The target is a helix-turn-helix transcriptional regulator from Roseivirga.

Target sequence: MPHDFSFVLFRHVAEKKWHRDNVDDKRLKAFGKHLAEIRKSKGMTQEDLAFKSELSFTQIARIETGVINTTLNTIFIICDALEISPAILFNGFES

Starting minibinder sequence: SELSIEERDDERMKEVLLRELRALHALVRQPGLSRAEKAAILESGADTIAIAMDQFPDDEEVRRQVEAIFEN

Co-folded model of the target and the binder:
Amino acid sequence: MPHDFSFVLFRHVAEKKWHRDNVDDKRLKAFGKHLAEIRKSKGMTQEDLAFKSELSFTQIARIETGVINTTLNTIFIICDALEISPAILFNGFES
Amino acid sequence: SELSIEERDDERMKEVLLRELRALHALVRQPGLSRAEKAAILESGADTIAIAMDQFPDDEEVRRQVEAIFEN
Repeated sequence: MPHDFSFVLFRHVAEKKWHRDNVDDKRLKAFGKHLAEIRKSKGMTQEDLAFKSELSFTQIARIETGVINTTLNTIFIICDALEISPAILFNGFES
Repeated sequence: SELSIEERDDERMKEVLLRELRALHALVRQPGLSRAEKAAILESGADTIAIAMDQFPDDEEVRRQVEAIFEN
């Protein structure tokens, strides 16, 4: 079966990186979802936010899916682009 | 636009992920790579592969690209 070995290796690599790099996976996903909800409430696509914040589309998408642990500076840049206080992003999601 | 924000986000995300998967495939298929070198390339693309499978698990085009990366 041509895919069994390669797929098993892929799953091990992906699972290892995910667990090591995303220590609090639940909170990162909740934060990313909250960000997405605020962004959508302002009528913006991910690409619109990326353009306005001068961040890459990939960076926005990864933050909102909770795959990466971003920096505070990046969060401030996003808040400026959304025209919100950082308090809005941290209010109401499980920490 | 005729598409909702969420549909436009999904369309753009899939486009970007497929581009990244194709680039990863080209890297892993280079001749003369050791098994360790292939593993390092796959590790560098692990986020892309994980997002693609999580966000588009039933998309035939995404599945084909992921399978191509792991082809022997």

All structures and effects described here are computed predictions, and none is confirmed by experiment.

## Round 1: position 51

Predicted affinity after the binder substitution Ile51Met stands above that of the starting design. In helix 2, Ile51 rests against the target's Arg62 and Val67. Methionine keeps both contacts and also reaches Ala61, probably because its longer, unbranched chain fits further across this patch. Although binder Arg12 loses its packing against target Glu47, the variant becomes the current lead.

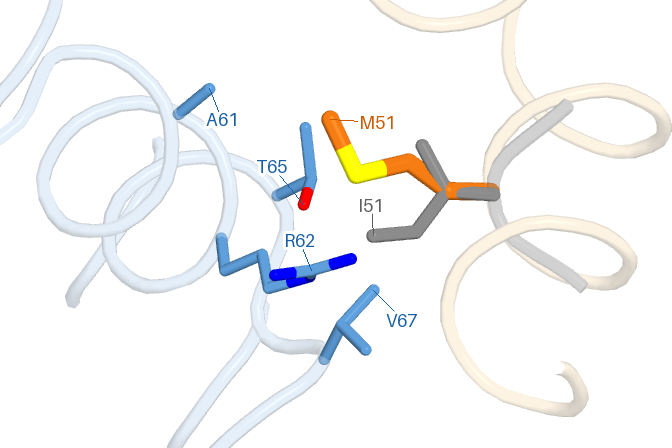
Ile51Met, with the old side chain in gray, the new one in orange, and target Ala61, Arg62, Thr65 and Val67 in blue. Only one of the repeated predictions is pictured each time, with dashes for its possible hydrogen bonds; a bond that most other predictions lack is treated as absent in the text.

## Round 2: positions 13, 50, 53 and 55

The mutant carrying Met13His, Ala50Pro, Met53Phe and Gln55Asp is expected to bind far less avidly than the current lead. In the lead, Met13 touches target Phe57 and Thr65, while Ala50, Met53 and Gln55 meet target Trp18, Phe10 and Thr65, respectively. The mutant has no reliable bound structure and is dropped. Proline inside helix 2 is a plausible cause, since it breaks helical hydrogen bonding, but its effect is not isolated.

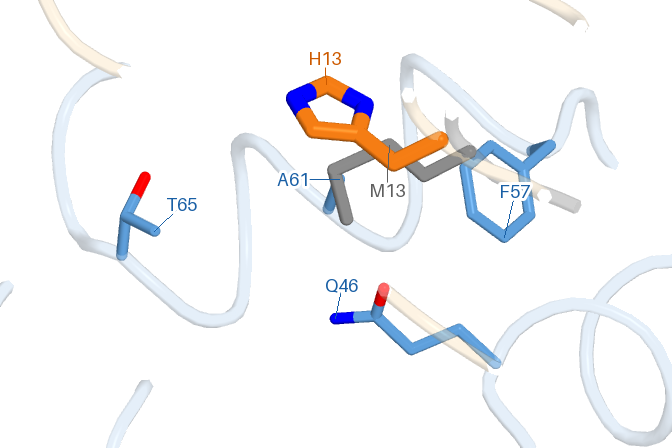
Met13His beside target Gln46, Phe57, Ala61 and Thr65.

## Round 3: positions 49, 70 and 71

Modeling suggests that, with Ile49Leu, Phe70Tyr and Glu71Gln, the binder gains affinity. Position 49 loses a faint contact with target Phe10. In helix 3, Phe70 lies against target Ser6 and Phe10, whereas Tyr70 only grazes Leu9, and Gln71 picks up a light touch on target Ser6. These sparse contacts do not explain the gain. All three substitutions are carried forward.

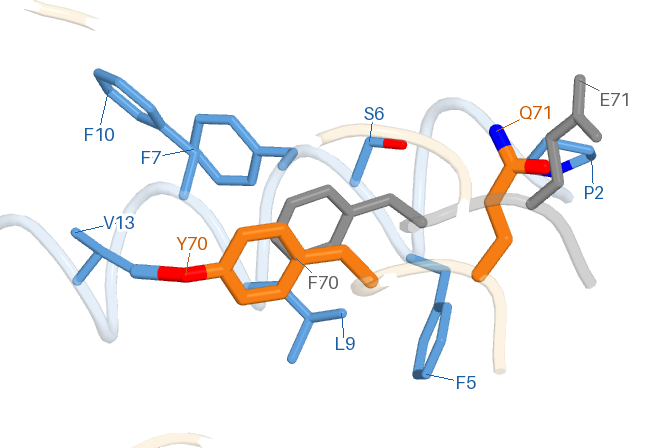
Phe70Tyr and Glu71Gln near target Ser6, Leu9 and Phe10.

## Round 4: position 53

The predicted affinity of the Met53Phe variant, set against the current lead, comes out about even. Either side chain sits against target Phe10, suggesting that an aromatic ring offers little over a flexible hydrophobic chain in this arrangement. Elsewhere, binder Met13 loses touch with target Thr65. The lead keeps Met53.

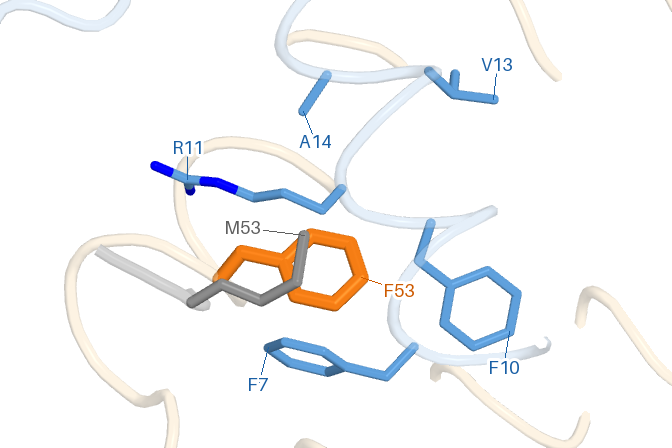
Met53Phe with target Phe7, Phe10, Val13 and Ala14.

## Round 5: positions 5, 43, 44 and 70

The substitutions are Ile5Pro, Glu43Ala, Ser44Ala and Tyr70Phe; predicted binding is greatly diminished. In the lead, Ile5 of helix 1 nestles against target Lys40, Gly43 and Thr45. Binder Glu43 and Ser44 have no lasting contact, and Tyr70 has only a marginal one. The variant cannot be placed with confidence, so disruption of the Ile5 site by proline is only a possibility. The lead is unchanged.

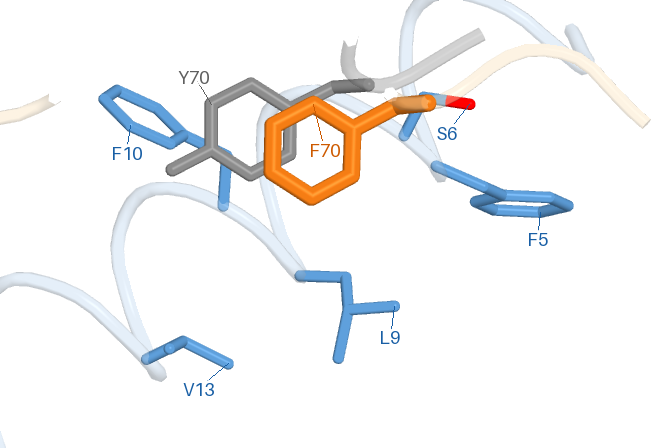
Tyr70Phe near target Phe5, Ser6, Leu9 and Phe10.

## Round 6: positions 13, 43, 55 and 70

Computed affinity after Met13Phe, Glu43Ala, Gln55Arg and Tyr70Phe stands far below that of the current lead. Met13 and Gln55 both adjoin target Thr65 in the lead, so bulkier replacements may crowd that surface, though no dependable complex emerges to show it. Glu43Ala and Tyr70Phe recur from round 5 and could also contribute. None is kept.

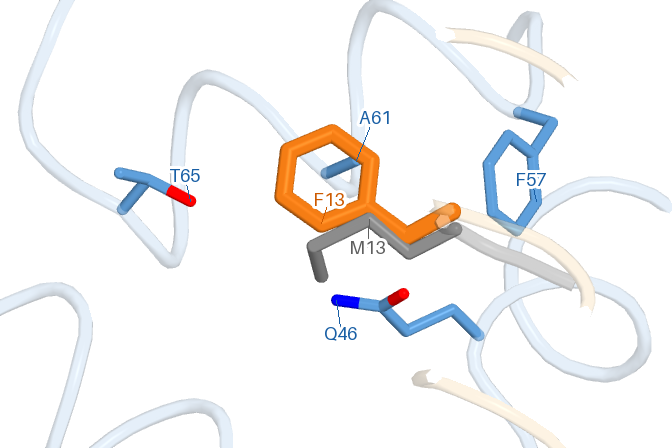
Met13Phe among target Gln46, Phe57, Ala61 and Thr65.

## Round 7: positions 30, 53, 55 and 71

The mutant with Gln30Arg, Met53Phe, Gln55Asn and Gln71Glu is predicted to bind more avidly than the current lead. The binder shifts, and position 53 trades target Phe10 for Leu9. Where Gln55 simply leans on target Thr65, the shorter amide of Asn55 forms a hydrogen bond with it. Loop residue 30 has no stable contact before or after, and position 71 gives up its brush with target Ser6.

Binder Ala50 and Asp54 now reach target Val67 and Thr65, respectively, while Asp47 and Met13 lose those same partners. Since Met53Phe alone is neutral in round 4, the gain probably depends on the other substitutions or on the combination. All four enter the lead.

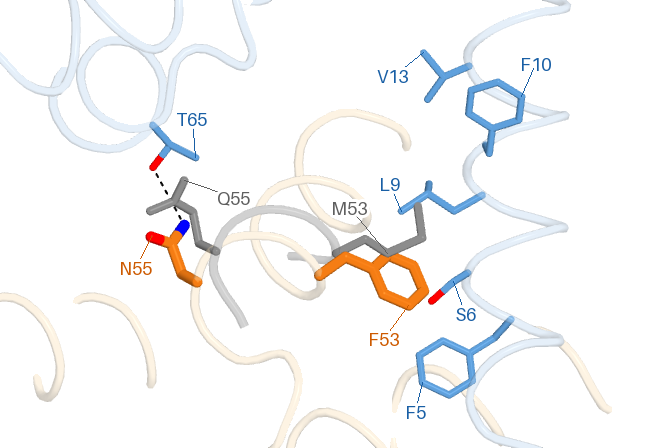
Met53Phe and Gln55Asn with target Leu9, Phe10 and Thr65.

## Round 8: positions 47, 51 and 53

Modeling suggests that, upon Asp47Ala, Met51Leu and Phe53Ala, the binder loses much of its affinity. Position 47 still meets target Arg62, but without a complementary charge. Met51 spans target Ala61, Arg62, Thr65 and Val67, of which Leu51 retains only Thr65 in the shifted complex. Ala53 leaves target Leu9 and just skims Phe10. This general thinning of the helix 2 interface likely explains the loss, and the lead stays.

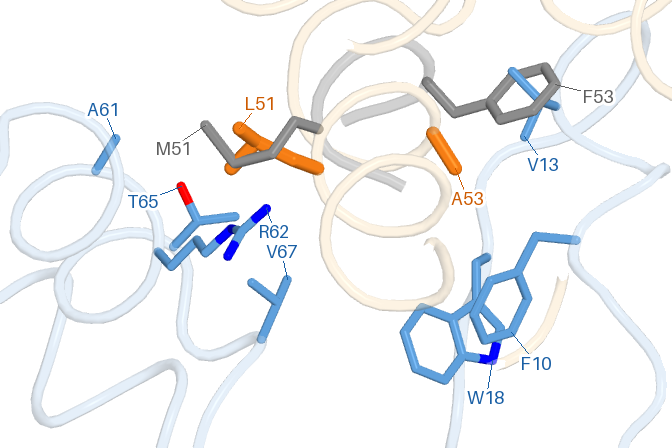
Met51Leu and Phe53Ala with target Phe10, Ala61, Arg62, Thr65 and Val67.

## Round 9: positions 16, 49 and 70

With Val16Glu, Leu49Phe and Tyr70Trp, modeled affinity comes out roughly even with the current lead. Glu16 lies on target Phe57, as valine does. The binder repositions, bringing Phe49 onto target Phe10 and moving position 70 from target Leu9 to Phe7 and Phe10. Binder Asp47 also gains a salt bridge to target Arg62. Added contacts need not improve a design, and the lead is retained.

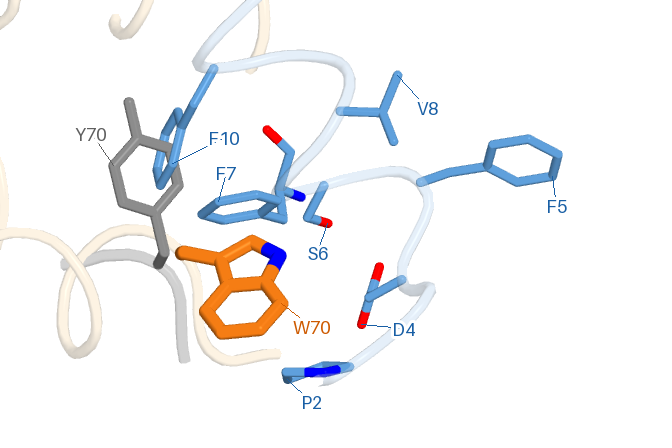
Tyr70Trp near target Phe5, Ser6, Phe7 and Phe10.

## Round 10: position 49

The substitution is Leu49Ile; predicted binding is essentially preserved. Leu49 has no persistent partner, while isoleucine meets target His12 as the binder moves. The position appears indifferent to the choice between these similar hydrophobic side chains, and leucine remains in the lead.

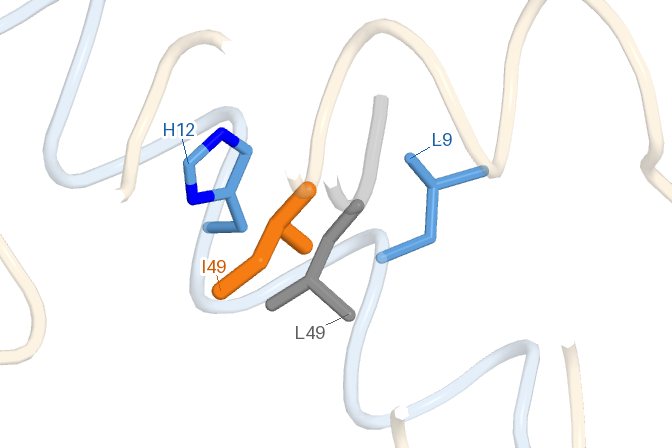
Leu49Ile beside target Leu9 and His12.

## Round 11: position 66

Predicted affinity after Val66Met stands below that of the current lead. Val66 in helix 3 does not engage the target steadily, but methionine reaches its Phe7 and Phe10. The binder shifts and gains further contacts, including a salt bridge from Glu43 to target Arg20, while Ala50 and Asp54 let go of target Val67 and Thr65. The longer chain may draw helix 2 out of a more favorable position. Valine stays.

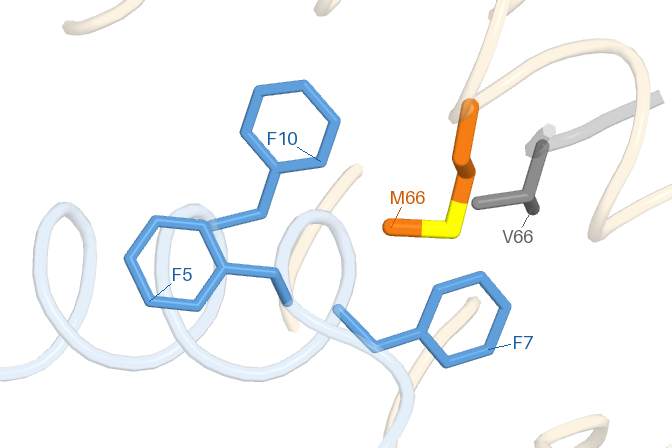
Val66Met with target Phe5, Phe7 and Phe10.

## Round 12: positions 5, 12 and 39

The mutant combining Ile5Met, Arg12Lys and Ala39Leu is expected to bind much less avidly than the current lead. Met5 keeps the partners of isoleucine and adds target Met44. Lys12, like arginine, pairs with target Glu47 and rests on Phe57, and Leu39 gains a glancing contact with target Leu9. The contacts do not account for so large a drop. Lysine's lack of a flat guanidinium group might matter, but it is not tested alone. The variant is discarded.

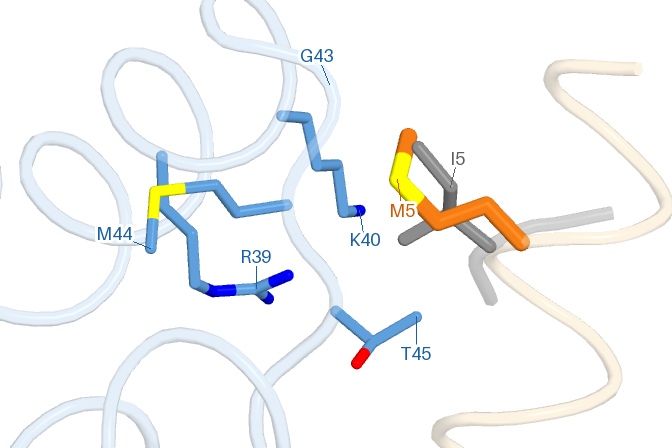
Ile5Met beside target Lys40, Gly43, Met44 and Thr45.

## Round 13: positions 6, 20, 42 and 48

Modeling suggests that Glu6Tyr, Glu20Asp, Leu42Phe and Thr48Pro together cost the binder a great deal of affinity. In the lead, Glu6 forms a salt bridge with target Lys40, and Glu20 forms one with target Arg62 while hydrogen bonding to Thr58. Binder Thr48 also bonds to that arginine, and Leu42 has no regular partner. No trustworthy complex is obtained, but a lost charge, a shorter reach and a proline within a helix are all plausible liabilities. The lead stands.

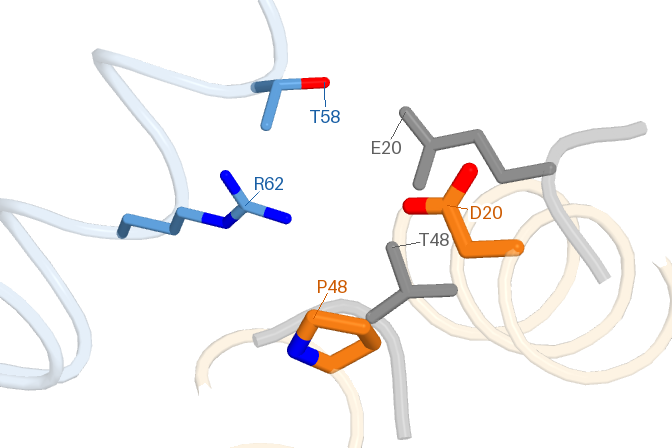
Glu20Asp and Thr48Pro with target Thr58 and Arg62.

## Round 14: positions 6, 20 and 43

The computed affinity of the variant with Glu6Arg, Glu20Arg and Glu43Gln comes out far behind the current lead. Its placement on the target is uncertain. Glu43 has no stable contact to lose, whereas the arginines replace the acidic partners of target Lys40 and Arg62. Repulsion in place of salt bridges is a likely explanation, and the lead keeps its glutamates.

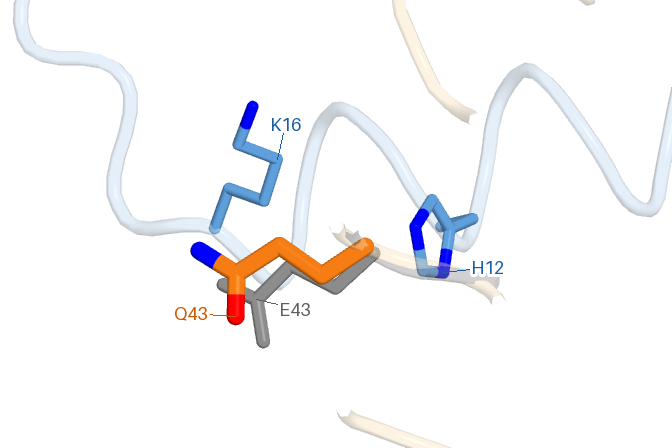
Glu43Gln near target His12 and Lys16, with the variant overlaid on the earlier design's pose.

## Round 15: positions 16, 42, 53 and 67

The substitutions are Val16Glu, Leu42Phe, Phe53Ile and Glu67Tyr; predicted binding is sharply diminished. Glu16 keeps target Phe57, and Ile53 keeps target Leu9 while adding Phe5. At previously unengaged positions, Phe42 brushes target Glu15 and Tyr67 hydrogen bonds to target His3. As in round 11, the binder moves and Ala50 and Asp54 part from target Val67 and Thr65. The new arrangement may be less favorable, though no single substitution can be blamed. The lead is unchanged.

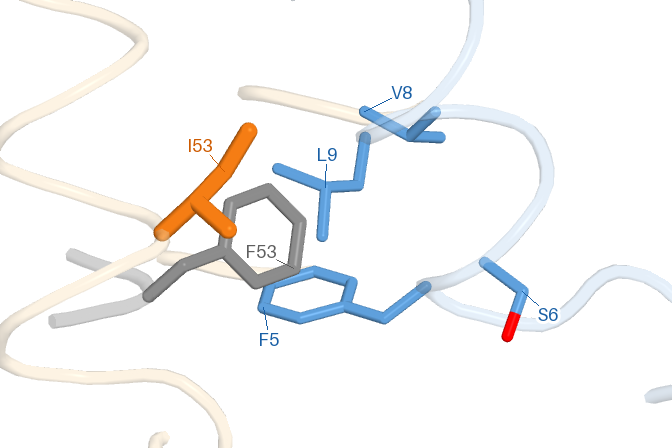
Phe53Ile with target Phe5, Ser6, Val8 and Leu9.

## Round 16: position 48

Modeled affinity after Thr48Ala stands about level with that of the current lead. Without the hydroxyl, the hydrogen bond to target Arg62 becomes a faint touch. Binder Ala50 loses target Val67, and Asp54 and Asn55 lose their packing and hydrogen bond with target Thr65. In possible compensation, Met13 gains target Gln46 and Ala61, and Asp47 gains target Val67. The lost contacts thus seem replaceable, although Thr48 stays in the lead.

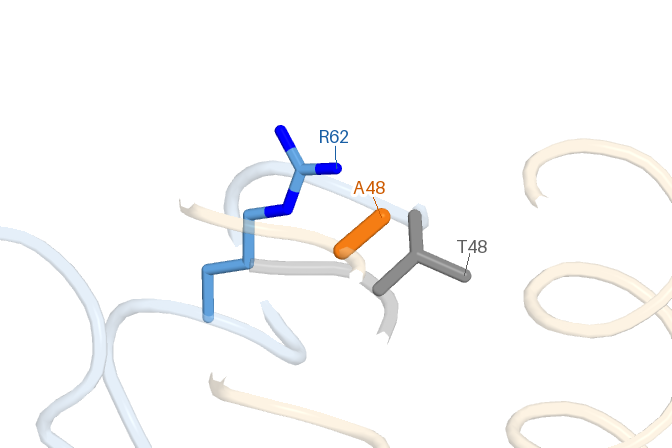
Thr48Ala beside target Arg62.

## Round 17: positions 16, 55, 67 and 70

The mutant bearing Val16Gln, Asn55Tyr, Glu67Leu and Tyr70Phe is predicted to bind far less avidly than the current lead. Gln16 remains on target Phe57, position 67 stays unengaged, and Phe70 meets target Phe10 instead of Leu9. Tyr55 presses on target Thr65 without asparagine's hydrogen bond, and binder Asp54 loses its contact there. Round 16 tolerates both losses, so the bulk of tyrosine or the other substitutions probably contribute. None is adopted.

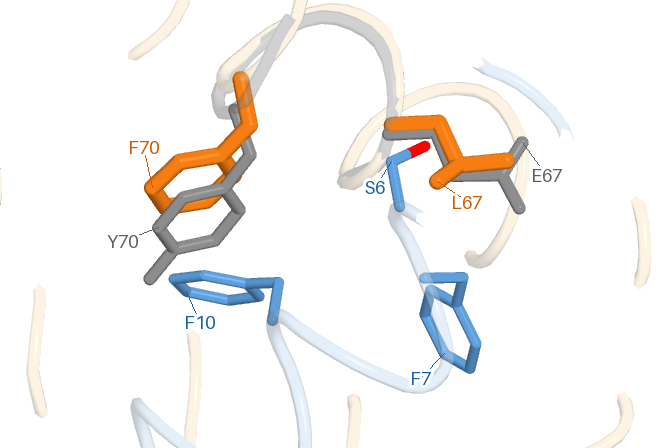
Tyr70Phe and Glu67Leu near target Ser6, Phe7 and Phe10, with the old binder overlaid on the new pose.

## Round 18: positions 5, 13, 53 and 70

Modeling suggests that, upon Ile5Glu, Met13His, Phe53Lys and Tyr70Arg, the binder suffers a large loss of affinity. In the lead, Ile5 covers target Lys40, Gly43 and Thr45, Met13 meets target Phe57, and Phe53 and, lightly, Tyr70 touch target Leu9. Charged or polar replacements probably suit these packing roles poorly, although the variant gives no reliable complex to inspect. It is set aside.

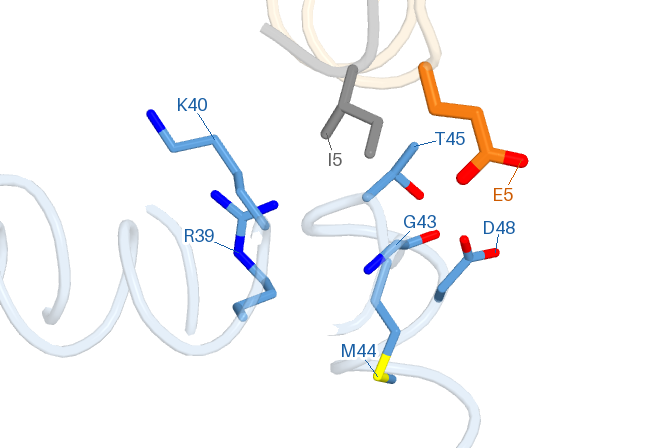
Ile5Glu near target Lys40, Gly43, Thr45 and Asp48, with the variant overlaid on the earlier design's pose.

## What the predictions favor

The best design is the lead from round 7, which is predicted to bind far better than the start. It carries Gln30Arg, Ile49Leu, Ile51Met, Met53Phe, Gln55Asn and Phe70Tyr.

Final sequence: SELSIEERDDERMKEVLLRELRALHALVRRPGLSRAEKAAILESGADTLAMAFDNFPDDEEVRRQVEAIYEN

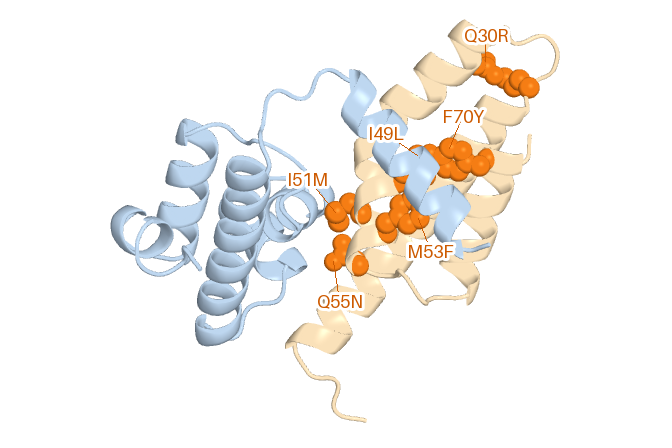
The final complex, with the target in pale blue, the binder in pale orange and the side chains that differ from the start as orange spheres.

Binder helices 1 and 2 carry the interface. On helix 1, the predictions favor hydrophobic packing flanked by complementary charges. Ile5 sits by the target's Gly43 and Thr45, and Met13 and Val16 cover its Phe57. Binder Glu6, Asp9, Arg12 and Glu20 pair with target Lys40, Arg39, Glu47 and Arg62, respectively, though none is tested alone.

On helix 2, the best-supported choice is a long, flexible methionine at 51, lying across target Ala61, Arg62, Thr65 and Val67. The favored design also has a large hydrophobic residue at 53 for target Leu9, an acid at 54 for target Lys29, and a small amide at 55 for target Thr65. Position 48 tolerates alanine, and 49 accepts leucine or isoleucine.

The predictions disfavor combinations that put proline in these helices, reverse the charges at 6 and 20, shorten the side chains at 51 and 53, or replace Ile5 or Met13. They also give little reason to pursue extra contacts between helix 3 and the target's N-terminal segment, since the variants of the best design that add them fare no better and often worse.